The target is the ATP-dependent Clp protease adaptor ClpS from Bacteroidota.

Target sequence: MDSNYTSRPQKISSEDTDNQRQASLVLHNDDTNTFDYVMETLVEVCNHSLTQAEQCATITHYKGKCEVRSGPYYEMKELRYQLISRGLKASVDH

Starting antibody Fv, numbered sequentially along each chain: VH: EVQLVQSGGGLVQPGRSLRLSCTASGFPFRIQQMSWVRQAPGKGLEWVGFINNKQEGGTTEYAASVKGRFTISRDDSKSIAYLQMNSLKTEDTAVYYCTRGKSMLRYWGQGTLVTVSS VL: DVVMTQSPLSLPVTPGEPASISCRSSQSLLLGLFRNALDWYLQKPGQSPQLLIYLASNRASGVPDRFSGSGSGTDFTLKISRVEAEDVGVYYCMQSLETSPPTFGPGTKVDIK

Predicted starting complex, target first:
Amino acid sequence: MDSNYTSRPQKISSEDTDNQRQASLVLHNDDTNTFDYVMETLVEVCNHSLTQAEQCATITHYKGKCEVRSGPYYEMKELRYQLISRGLKASVDH
Amino acid sequence: EVQLVQSGGGLVQPGRSLRLSCTASGFPFRIQQMSWVRQAPGKGLEWVGFINNKQEGGTTEYAASVKGRFTISRDDSKSIAYLQMNSLKTEDTAVYYCTRGKSMLRYWGQGTLVTVSS
Amino acid sequence: DVVMTQSPLSLPVTPGEPASISCRSSQSLLLGLFRNALDWYLQKPGQSPQLLIYLASNRASGVPDRFSGSGSGTDFTLKISRVEAEDVGVYYCMQSLETSPPTFGPGTKVDIK
Repeated sequence: MDSNYTSRPQKISSEDTDNQRQASLVLHNDDTNTFDYVMETLVEVCNHSLTQAEQCATITHYKGKCEVRSGPYYEMKELRYQLISRGLKASVDH
Repeated sequence: EVQLVQSGGGLVQPGRSLRLSCTASGFPFRIQQMSWVRQAPGKGLEWVGFINNKQEGGTTEYAASVKGRFTISRDDSKSIAYLQMNSLKTEDTAVYYCTRGKSMLRYWGQGTLVTVSS
Repeated sequence: DVVMTQSPLSLPVTPGEPASISCRSSQSLLLGLFRNALDWYLQKPGQSPQLLIYLASNRASGVPDRFSGSGSGTDFTLKISRVEAEDVGVYYCMQSLETSPPTFGPGTKVDIK
């Protein structure tokens, strides 16, 4: 392969398009984790500010769920896995 | 598992430049904020700066002691954060740590020694 | 910037005895009614810092229950109920208010006497 030649943009496959489409990561209320642990997890996994984490933990508690991040579907699935591995309940909506 | 593996560093003369690298794995690097913290020999921890994710603007902030001389950047395709240190001074001699986030800093790189000396 | 101070700066301890470290900030770290943007870190000799306490009073995962944090506003305390040899190192508080660059206290060196 010639690393110096101009390459054409490659068409995105239907699988790649699904992984790149916008999705929402949703945290669901649970009975086992403290409010402060939920905050720490949102800061660690979702890159929340302390204010965002407090707001989202509050909304989750009061309304049963809260969107905590949005972005490409593949990334939201990875974040969901990390939230679940830390004992939280989460889903990905798209 | 989350890992931050640092590279770069070494001995350089005052006025020279050096680039540190922090390679991340075990989490979606693209969405995370990355920070640099340094520690001069025998001294305490000093925050150096951070870079936010690109979706939220990719903004950077720096400590006054390094602003204008240091630049933090990121390559999301390689999951690497960089600290470019220009116009180095002897007081920049320190172990430099990368860490993930801005608060509740659970994950730290192993540290990279930078020595600025004639 | 928010200035953080710690006392004492050096704390020789006898294993099995309690230890207490104070941290003060130049402005309130409250995030509302009762949560504070204050972390504690331990740096053991030759190691990277490790998170001990977040939001002033919560132990990070894997931290022994002999460590506890308390305080609010501008005054905070880290306590070790029974010091063990592995607790040797330098303890730092750090504030992380959104309106300020993060700043660390100067550190408290805990050592066995």

All structures and binding outcomes here are computer predictions, not measurements.

Does the variant with heavy-chain S103M and M104Y bind better or worse than the starting design?

Result: Far worse, by prediction. In CDR-H3, S103 only grazes target V43 and L50, while M104 lies against E40, V43 and L50. The variant cannot be placed reliably, so its contacts are unknown. Two larger side chains may crowd this helical surface, but neither mutation can be blamed alone. The starting design remains the current lead.

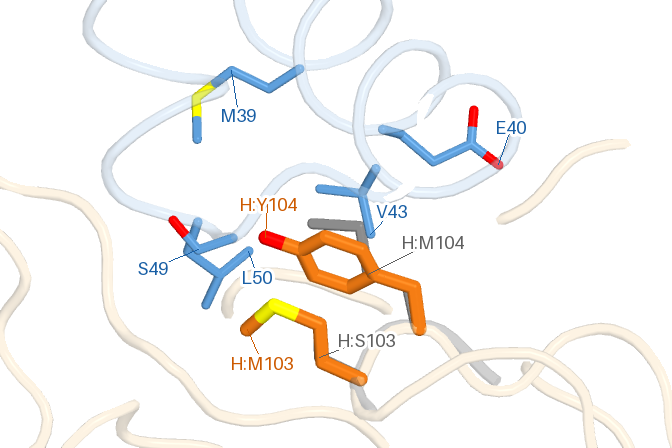
Heavy-chain S103M and M104Y, overlaid on the earlier pose near target E40, V43 and L50, with old side chains gray, new ones orange and target residues blue. Here and below, any dashes link polar atoms that lie close in one sampled model; the discussion ignores those that don't recur across predictions.

What happens to binding with heavy-chain R30G and Y107R?

Result: Predicted binding weakens, and both are dropped. R30 in CDR-H1 forms a salt bridge with target E75, whereas glycine makes no lasting contact. Y107 in CDR-H3 packs against and hydrogen-bonds to target E44. Arginine there gains a salt bridge to E44 but sits near target R86, where repulsion may offset it.

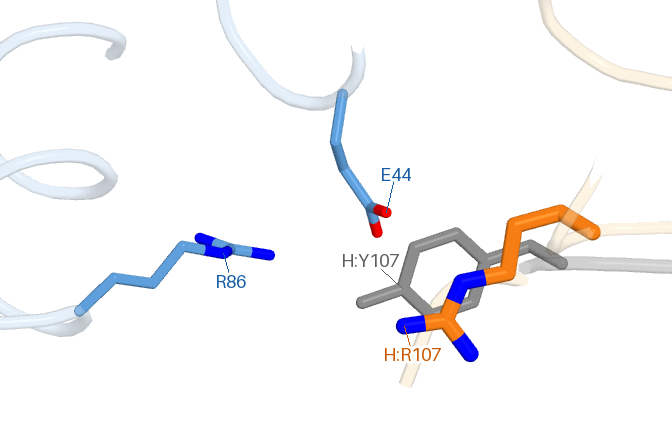
Heavy-chain Y107R with target E44 and R86.

Is binding diminished by heavy-chain S103R with light-chain Y54L?

Result: Yes, the predicted loss is large, and neither is kept. R103 packs against target L50, which serine only brushed. The framework residue Y54 covers target D36 and E40, but leucine reaches only E40. Light-chain L55 also loses target D36, and heavy-chain Y107 loses its hydrogen bond to E44, suggesting a wider disturbance along that helix.

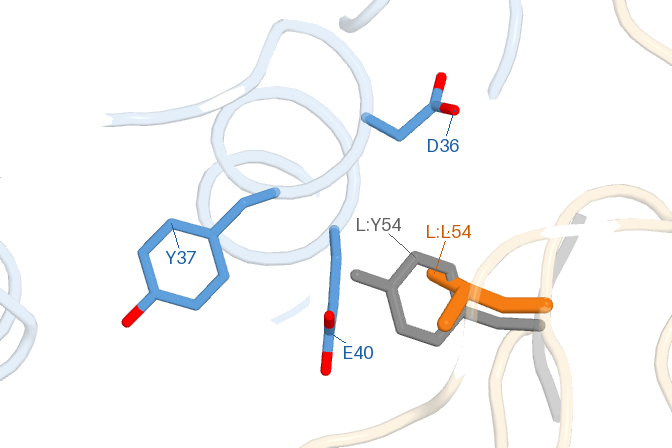
Light-chain Y54L with target D36, Y37 and E40.

Does the light-chain L55A variant bind better or worse than the current lead?

Result: Much worse in the model, so leucine stays. L55 in CDR-L2 rests against target D36 and M39, and with alanine no dependable binding pose emerges. This single mutation suggests that the larger nonpolar side chain fills space that a methyl group cannot.

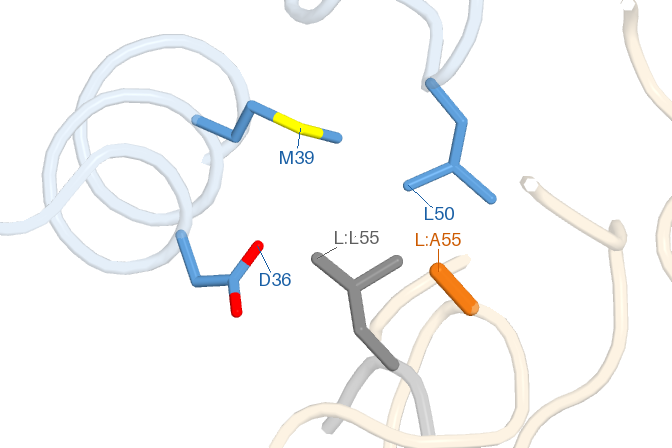
Light-chain L55A with target D36, M39 and L50.

What do light-chain R35V and Y54H do to binding?

Result: Predicted binding falls sharply, and the lead stands. R35 in CDR-L1 lies against target F35 and M39 and forms salt bridges with D36 and E54, while Y54 covers D36 and E40. The variant's placement is uncertain. Valine has neither the reach nor the charge to span the two acids, a plausible cause, though the histidine may contribute.

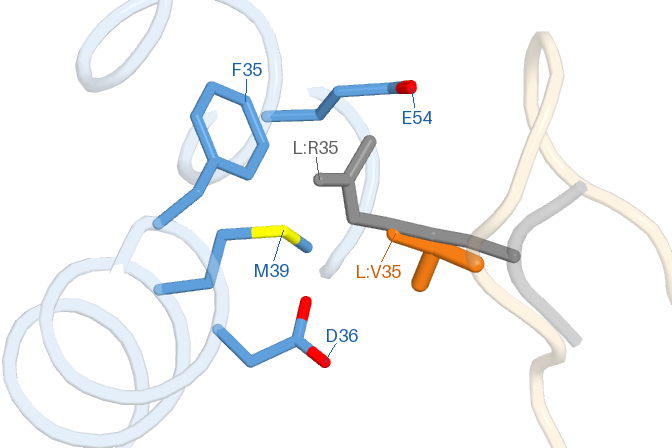
Light-chain R35V with target F35, D36, M39 and E54.

Does light-chain L31S diminish binding?

Result: Yes, greatly, according to the prediction, and it is discarded. L31 in CDR-L1 makes a leucine-to-leucine contact with target L50. With small, polar serine, the model finds no trustworthy pose, which suggests that L50 needs a hydrophobic partner here.

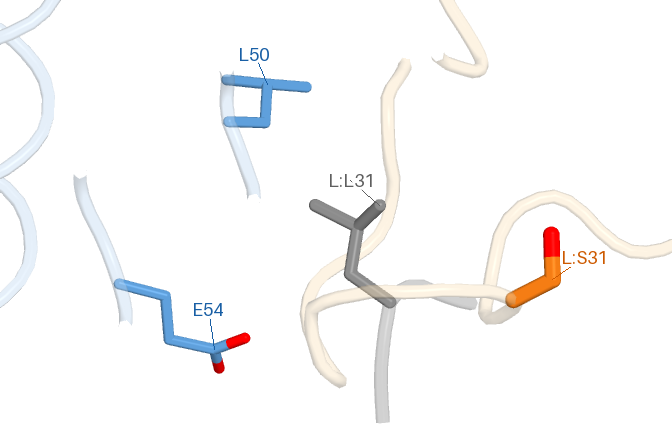
Light-chain L31S, overlaid on the earlier pose beside target L50 and E54.

With heavy-chain G26T and E56Y, is binding better or worse than in the current lead?

Result: Predicted binding is worse, so both are left behind. G26 in CDR-H1 skims target Q82, and threonine holds no steady contact. E56 in CDR-H2 forms a salt bridge with R69 on a target strand, while tyrosine only packs against N47 and R69. Heavy-chain R30 also switches from target E75 to E78. Losing the charge pair with R69 may explain part of the drop.

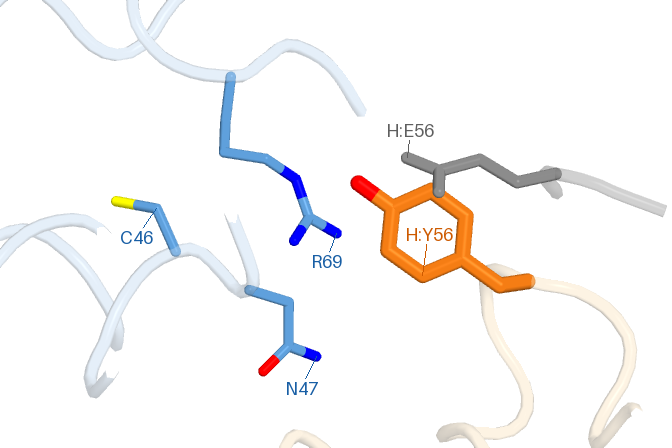
Heavy-chain E56Y with target C46, N47 and R69.

What happens to binding with heavy-chain N52Q?

Result: Predicted binding improves. N52 in CDR-H2 scarcely reaches N47 in a target loop, whereas glutamine hydrogen-bonds to it. The extra methylene probably brings the same amide group within range. Light-chain E98 also gains packing against target T51. This variant becomes the current lead.

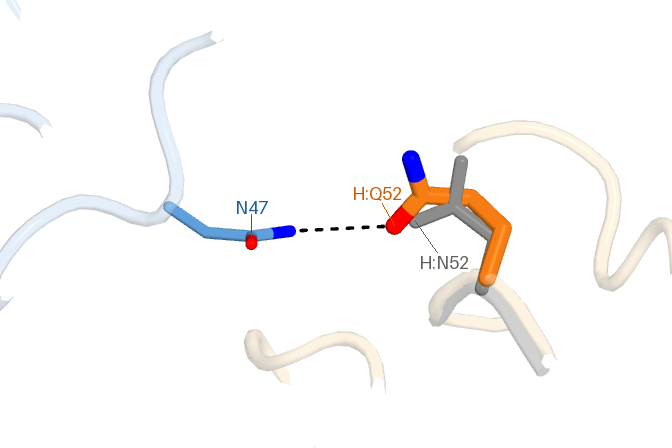
Heavy-chain N52Q with target N47.

Is binding diminished by heavy-chain R30S with light-chain L31F?

Result: No, it is predicted to strengthen, and both mutations join the lead. S30 keeps hold of target E75 through a hydrogen bond in place of the salt bridge. F31 retains target L50 and extends to M39 and E54. Broader nonpolar coverage would fit the earlier loss with light-chain L31S, but the gain belongs to the pair.

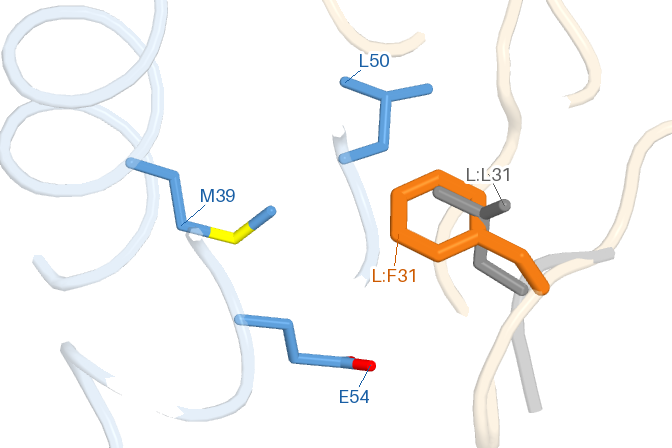
Light-chain L31F with target M39, L50 and E54.

Does the variant with heavy-chain F27Y and I31V bind better or worse than the current lead?

Result: Neither; predicted binding is about the same, and the lead is unchanged. In CDR-H1, position 27 has no steady target contact with either ring. V31 gives up isoleucine's packing against target C46, keeps R69, L79 and the backbone hydrogen bond to N47, and adds one to R69. A slightly smaller branched side chain seems tolerated.

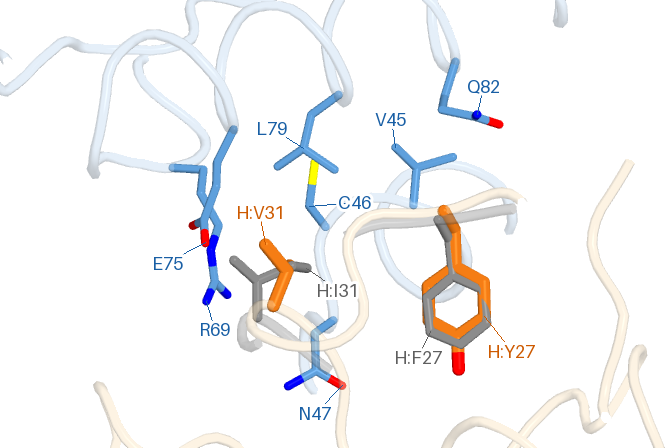
Heavy-chain F27Y and I31V with target residues including C46, N47, R69 and L79.

What does light-chain Y54V do to binding?

Result: Binding is expected to weaken, so tyrosine stays. Valine keeps target E40 but loses D36. Across the interface, heavy-chain P28 loses target L79, and I31 loses C46 and R69, despite new hydrogen bonds elsewhere. The tyrosine ring may help seat the whole antibody, consistent with the losses in the variants carrying leucine or histidine here.

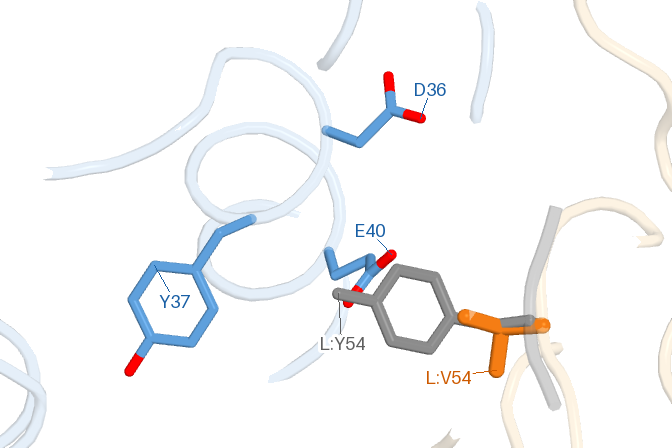
Light-chain Y54V with target D36, Y37 and E40.

Do light-chain S96F and E98H diminish binding?

Result: Yes, the computed drop is steep, and neither is retained. In CDR-L3, F96 packs against target L50, which serine hardly met. E98 hydrogen-bonds to target S49 and T51 and to the backbone of L50 and T51, whereas histidine makes no stable contact. A carboxylate suits the exposed backbone amides at the start of a helix, so its removal is a likely cost.

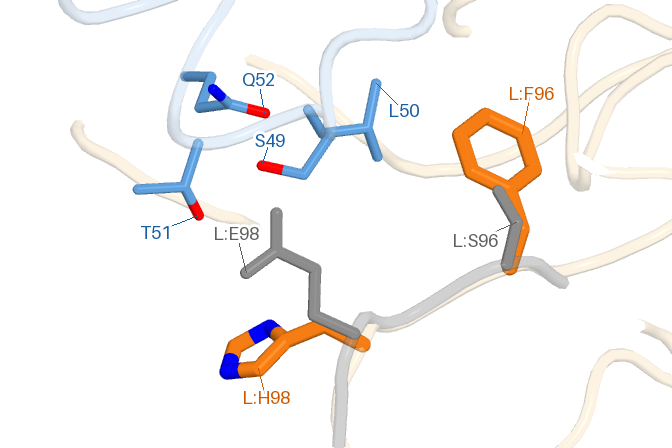
Light-chain S96F and E98H with target S49, L50, T51 and Q52.

Is binding better or worse with heavy-chain E56Y and light-chain E98H?

Result: Far worse than the current lead in the prediction, so the pair is dropped. Y56 gives up the salt bridge to target R69 and only brushes N47, Q52 and R69. H98 again loses the hydrogen bonds around target S49 and T51. Heavy-chain Q55 picks up R69, apparently without compensating. Both glutamates look valuable, though neither is tested alone.

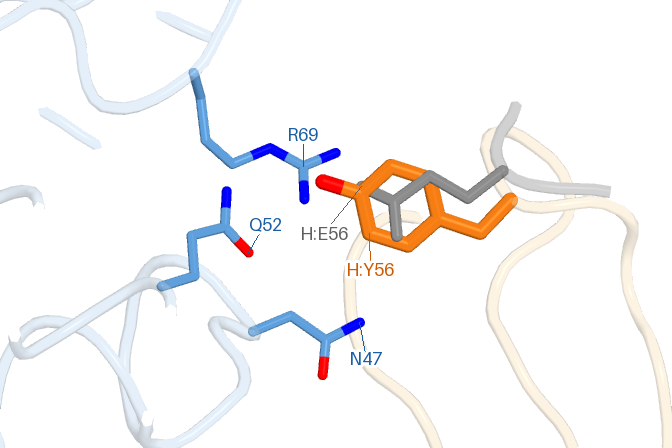
Heavy-chain E56Y with target N47, Q52 and R69.

What happens to binding with heavy-chain P28L and Q33A?

Result: It improves in the model, giving a new lead with both CDR-H1 mutations. P28 packs against target E78 and L79, while leucine covers E75 and L79. A33 loses glutamine's side-chain contacts with target N47 but keeps the backbone hydrogen bond. Heavy-chain Q55 gains hydrogen bonds to target R69 and the S70 backbone. Leucine may fit the helix better, or alanine may relieve crowding around N47.

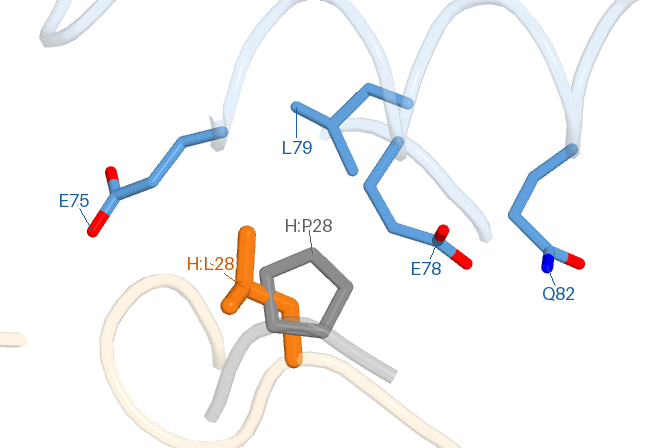
Heavy-chain P28L with target E75, E78, L79 and Q82.

Is binding diminished by heavy-chain S103T with light-chain G32R?

Result: No, predicted binding is essentially unchanged, and the current lead stays. T103 packs against target L50, which serine just grazed. In CDR-L1, G32 is barely in contact with target E54, while arginine packs against T51 and E54 and forms a salt bridge with E54. Light-chain R35 loses its own bridge to that acid, so one arginine may simply replace the other.

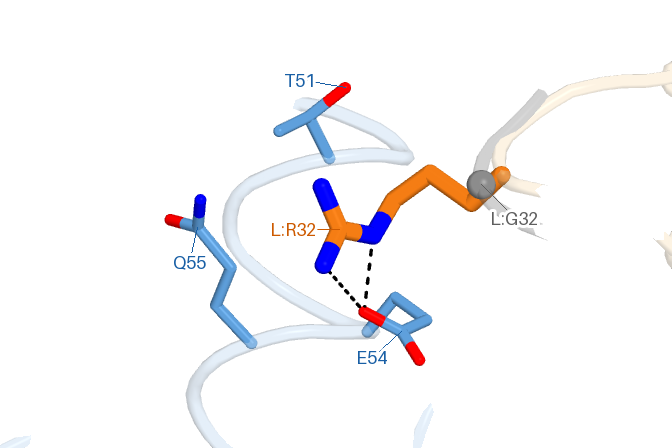
Light-chain G32R with target T51, E54 and Q55.

Does the variant with heavy-chain L28E and light-chain S96R bind better or worse than the current lead?

Result: Much worse, as computed, and it is set aside. E28 loses leucine's packing against target E75 and L79 and brings a negative charge near E75. R96 goes beyond serine's faint touch, packing against target L50 and forming a salt bridge with E40. However, heavy-chain A33 loses target N47 and light-chain L55 loses M39. Repulsion at one site and crowding at the other could both contribute.

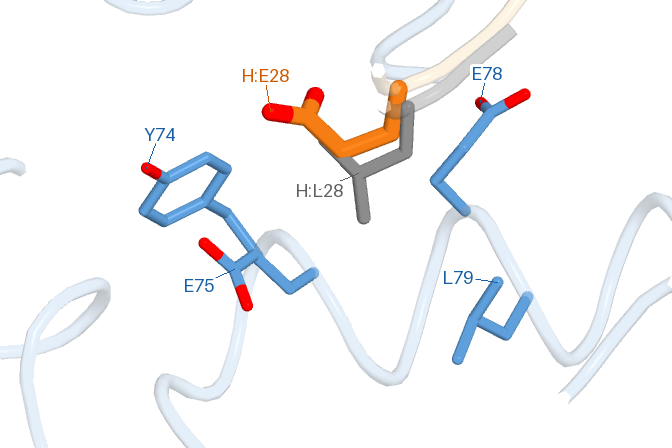
Heavy-chain L28E with target Y74, E75, E78 and L79.

What do heavy-chain L28K and S103F do to binding?

Result: Predicted binding weakens, and neither is adopted. K28 forms a salt bridge with target E75 but loses L79. F103 packs against target V43, S49 and L50, far more closely than serine, while light-chain E98 loses its packing against T51. Nonpolar contact with L79 may matter more than a charge pair, or the ring may be too bulky.

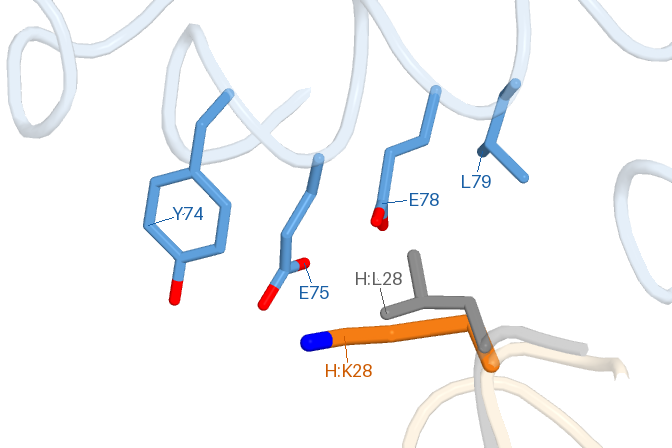
Heavy-chain L28K with target Y74, E75, E78 and L79.

The best design overall carries heavy-chain P28L, R30S, Q33A and N52Q with light-chain L31F. It is predicted to bind far better than the starting design, with a confidently modelled interface.

Final sequence: VH: EVQLVQSGGGLVQPGRSLRLSCTASGFLFSIQAMSWVRQAPGKGLEWVGFIQNKQEGGTTEYAASVKGRFTISRDDSKSIAYLQMNSLKTEDTAVYYCTRGKSMLRYWGQGTLVTVSS VL: DVVMTQSPLSLPVTPGEPASISCRSSQSLLFGLFRNALDWYLQKPGQSPQLLIYLASNRASGVPDRFSGSGSGTDFTLKISRVEAEDVGVYYCMQSLETSPPTFGPGTKVDIK

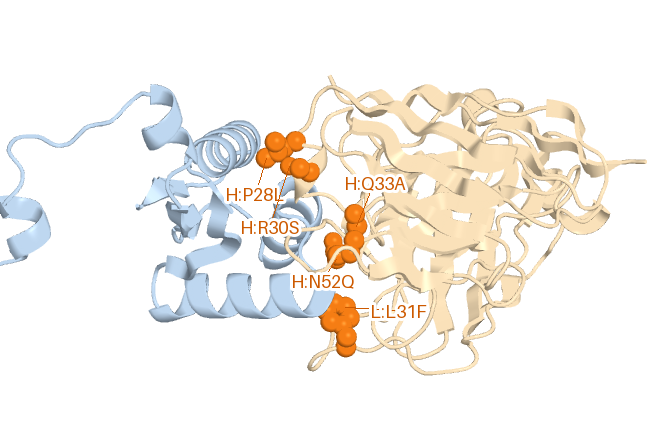
The final complex, with the target pale blue, the antibody pale orange and side chains that differ from the start as orange spheres.

What does this target want from a binder?

The predictions favor substantial nonpolar side chains over its helices: light-chain F31 and L55 around target M39 and L50, heavy-chain M104 at V43, and heavy-chain L28 and I31 at L79. Light-chain 54, beside target E40, does best as tyrosine.

They also favor matched charges. Light-chain R35 spans target D36 and E54, heavy-chain R100 and R106 meet the acids E40 and E44, and heavy-chain E56 pairs with R69. Hydrogen bonds complete the interface, from heavy-chain Q52 to target N47, heavy-chain S30 to E75, heavy-chain Y107 to E44, and light-chain E98 to S49 and T51.

The predictions argue against shrinking light-chain 31, 54 or 55. With less certainty, because these mutations come in pairs, they disfavor replacing light-chain R35, light-chain E98 or heavy-chain E56, placing a charge at heavy-chain 28, or adding much bulk at heavy-chain 103 or light-chain 96. A new salt bridge is not enough in itself when it displaces packing or takes over an existing charge pair.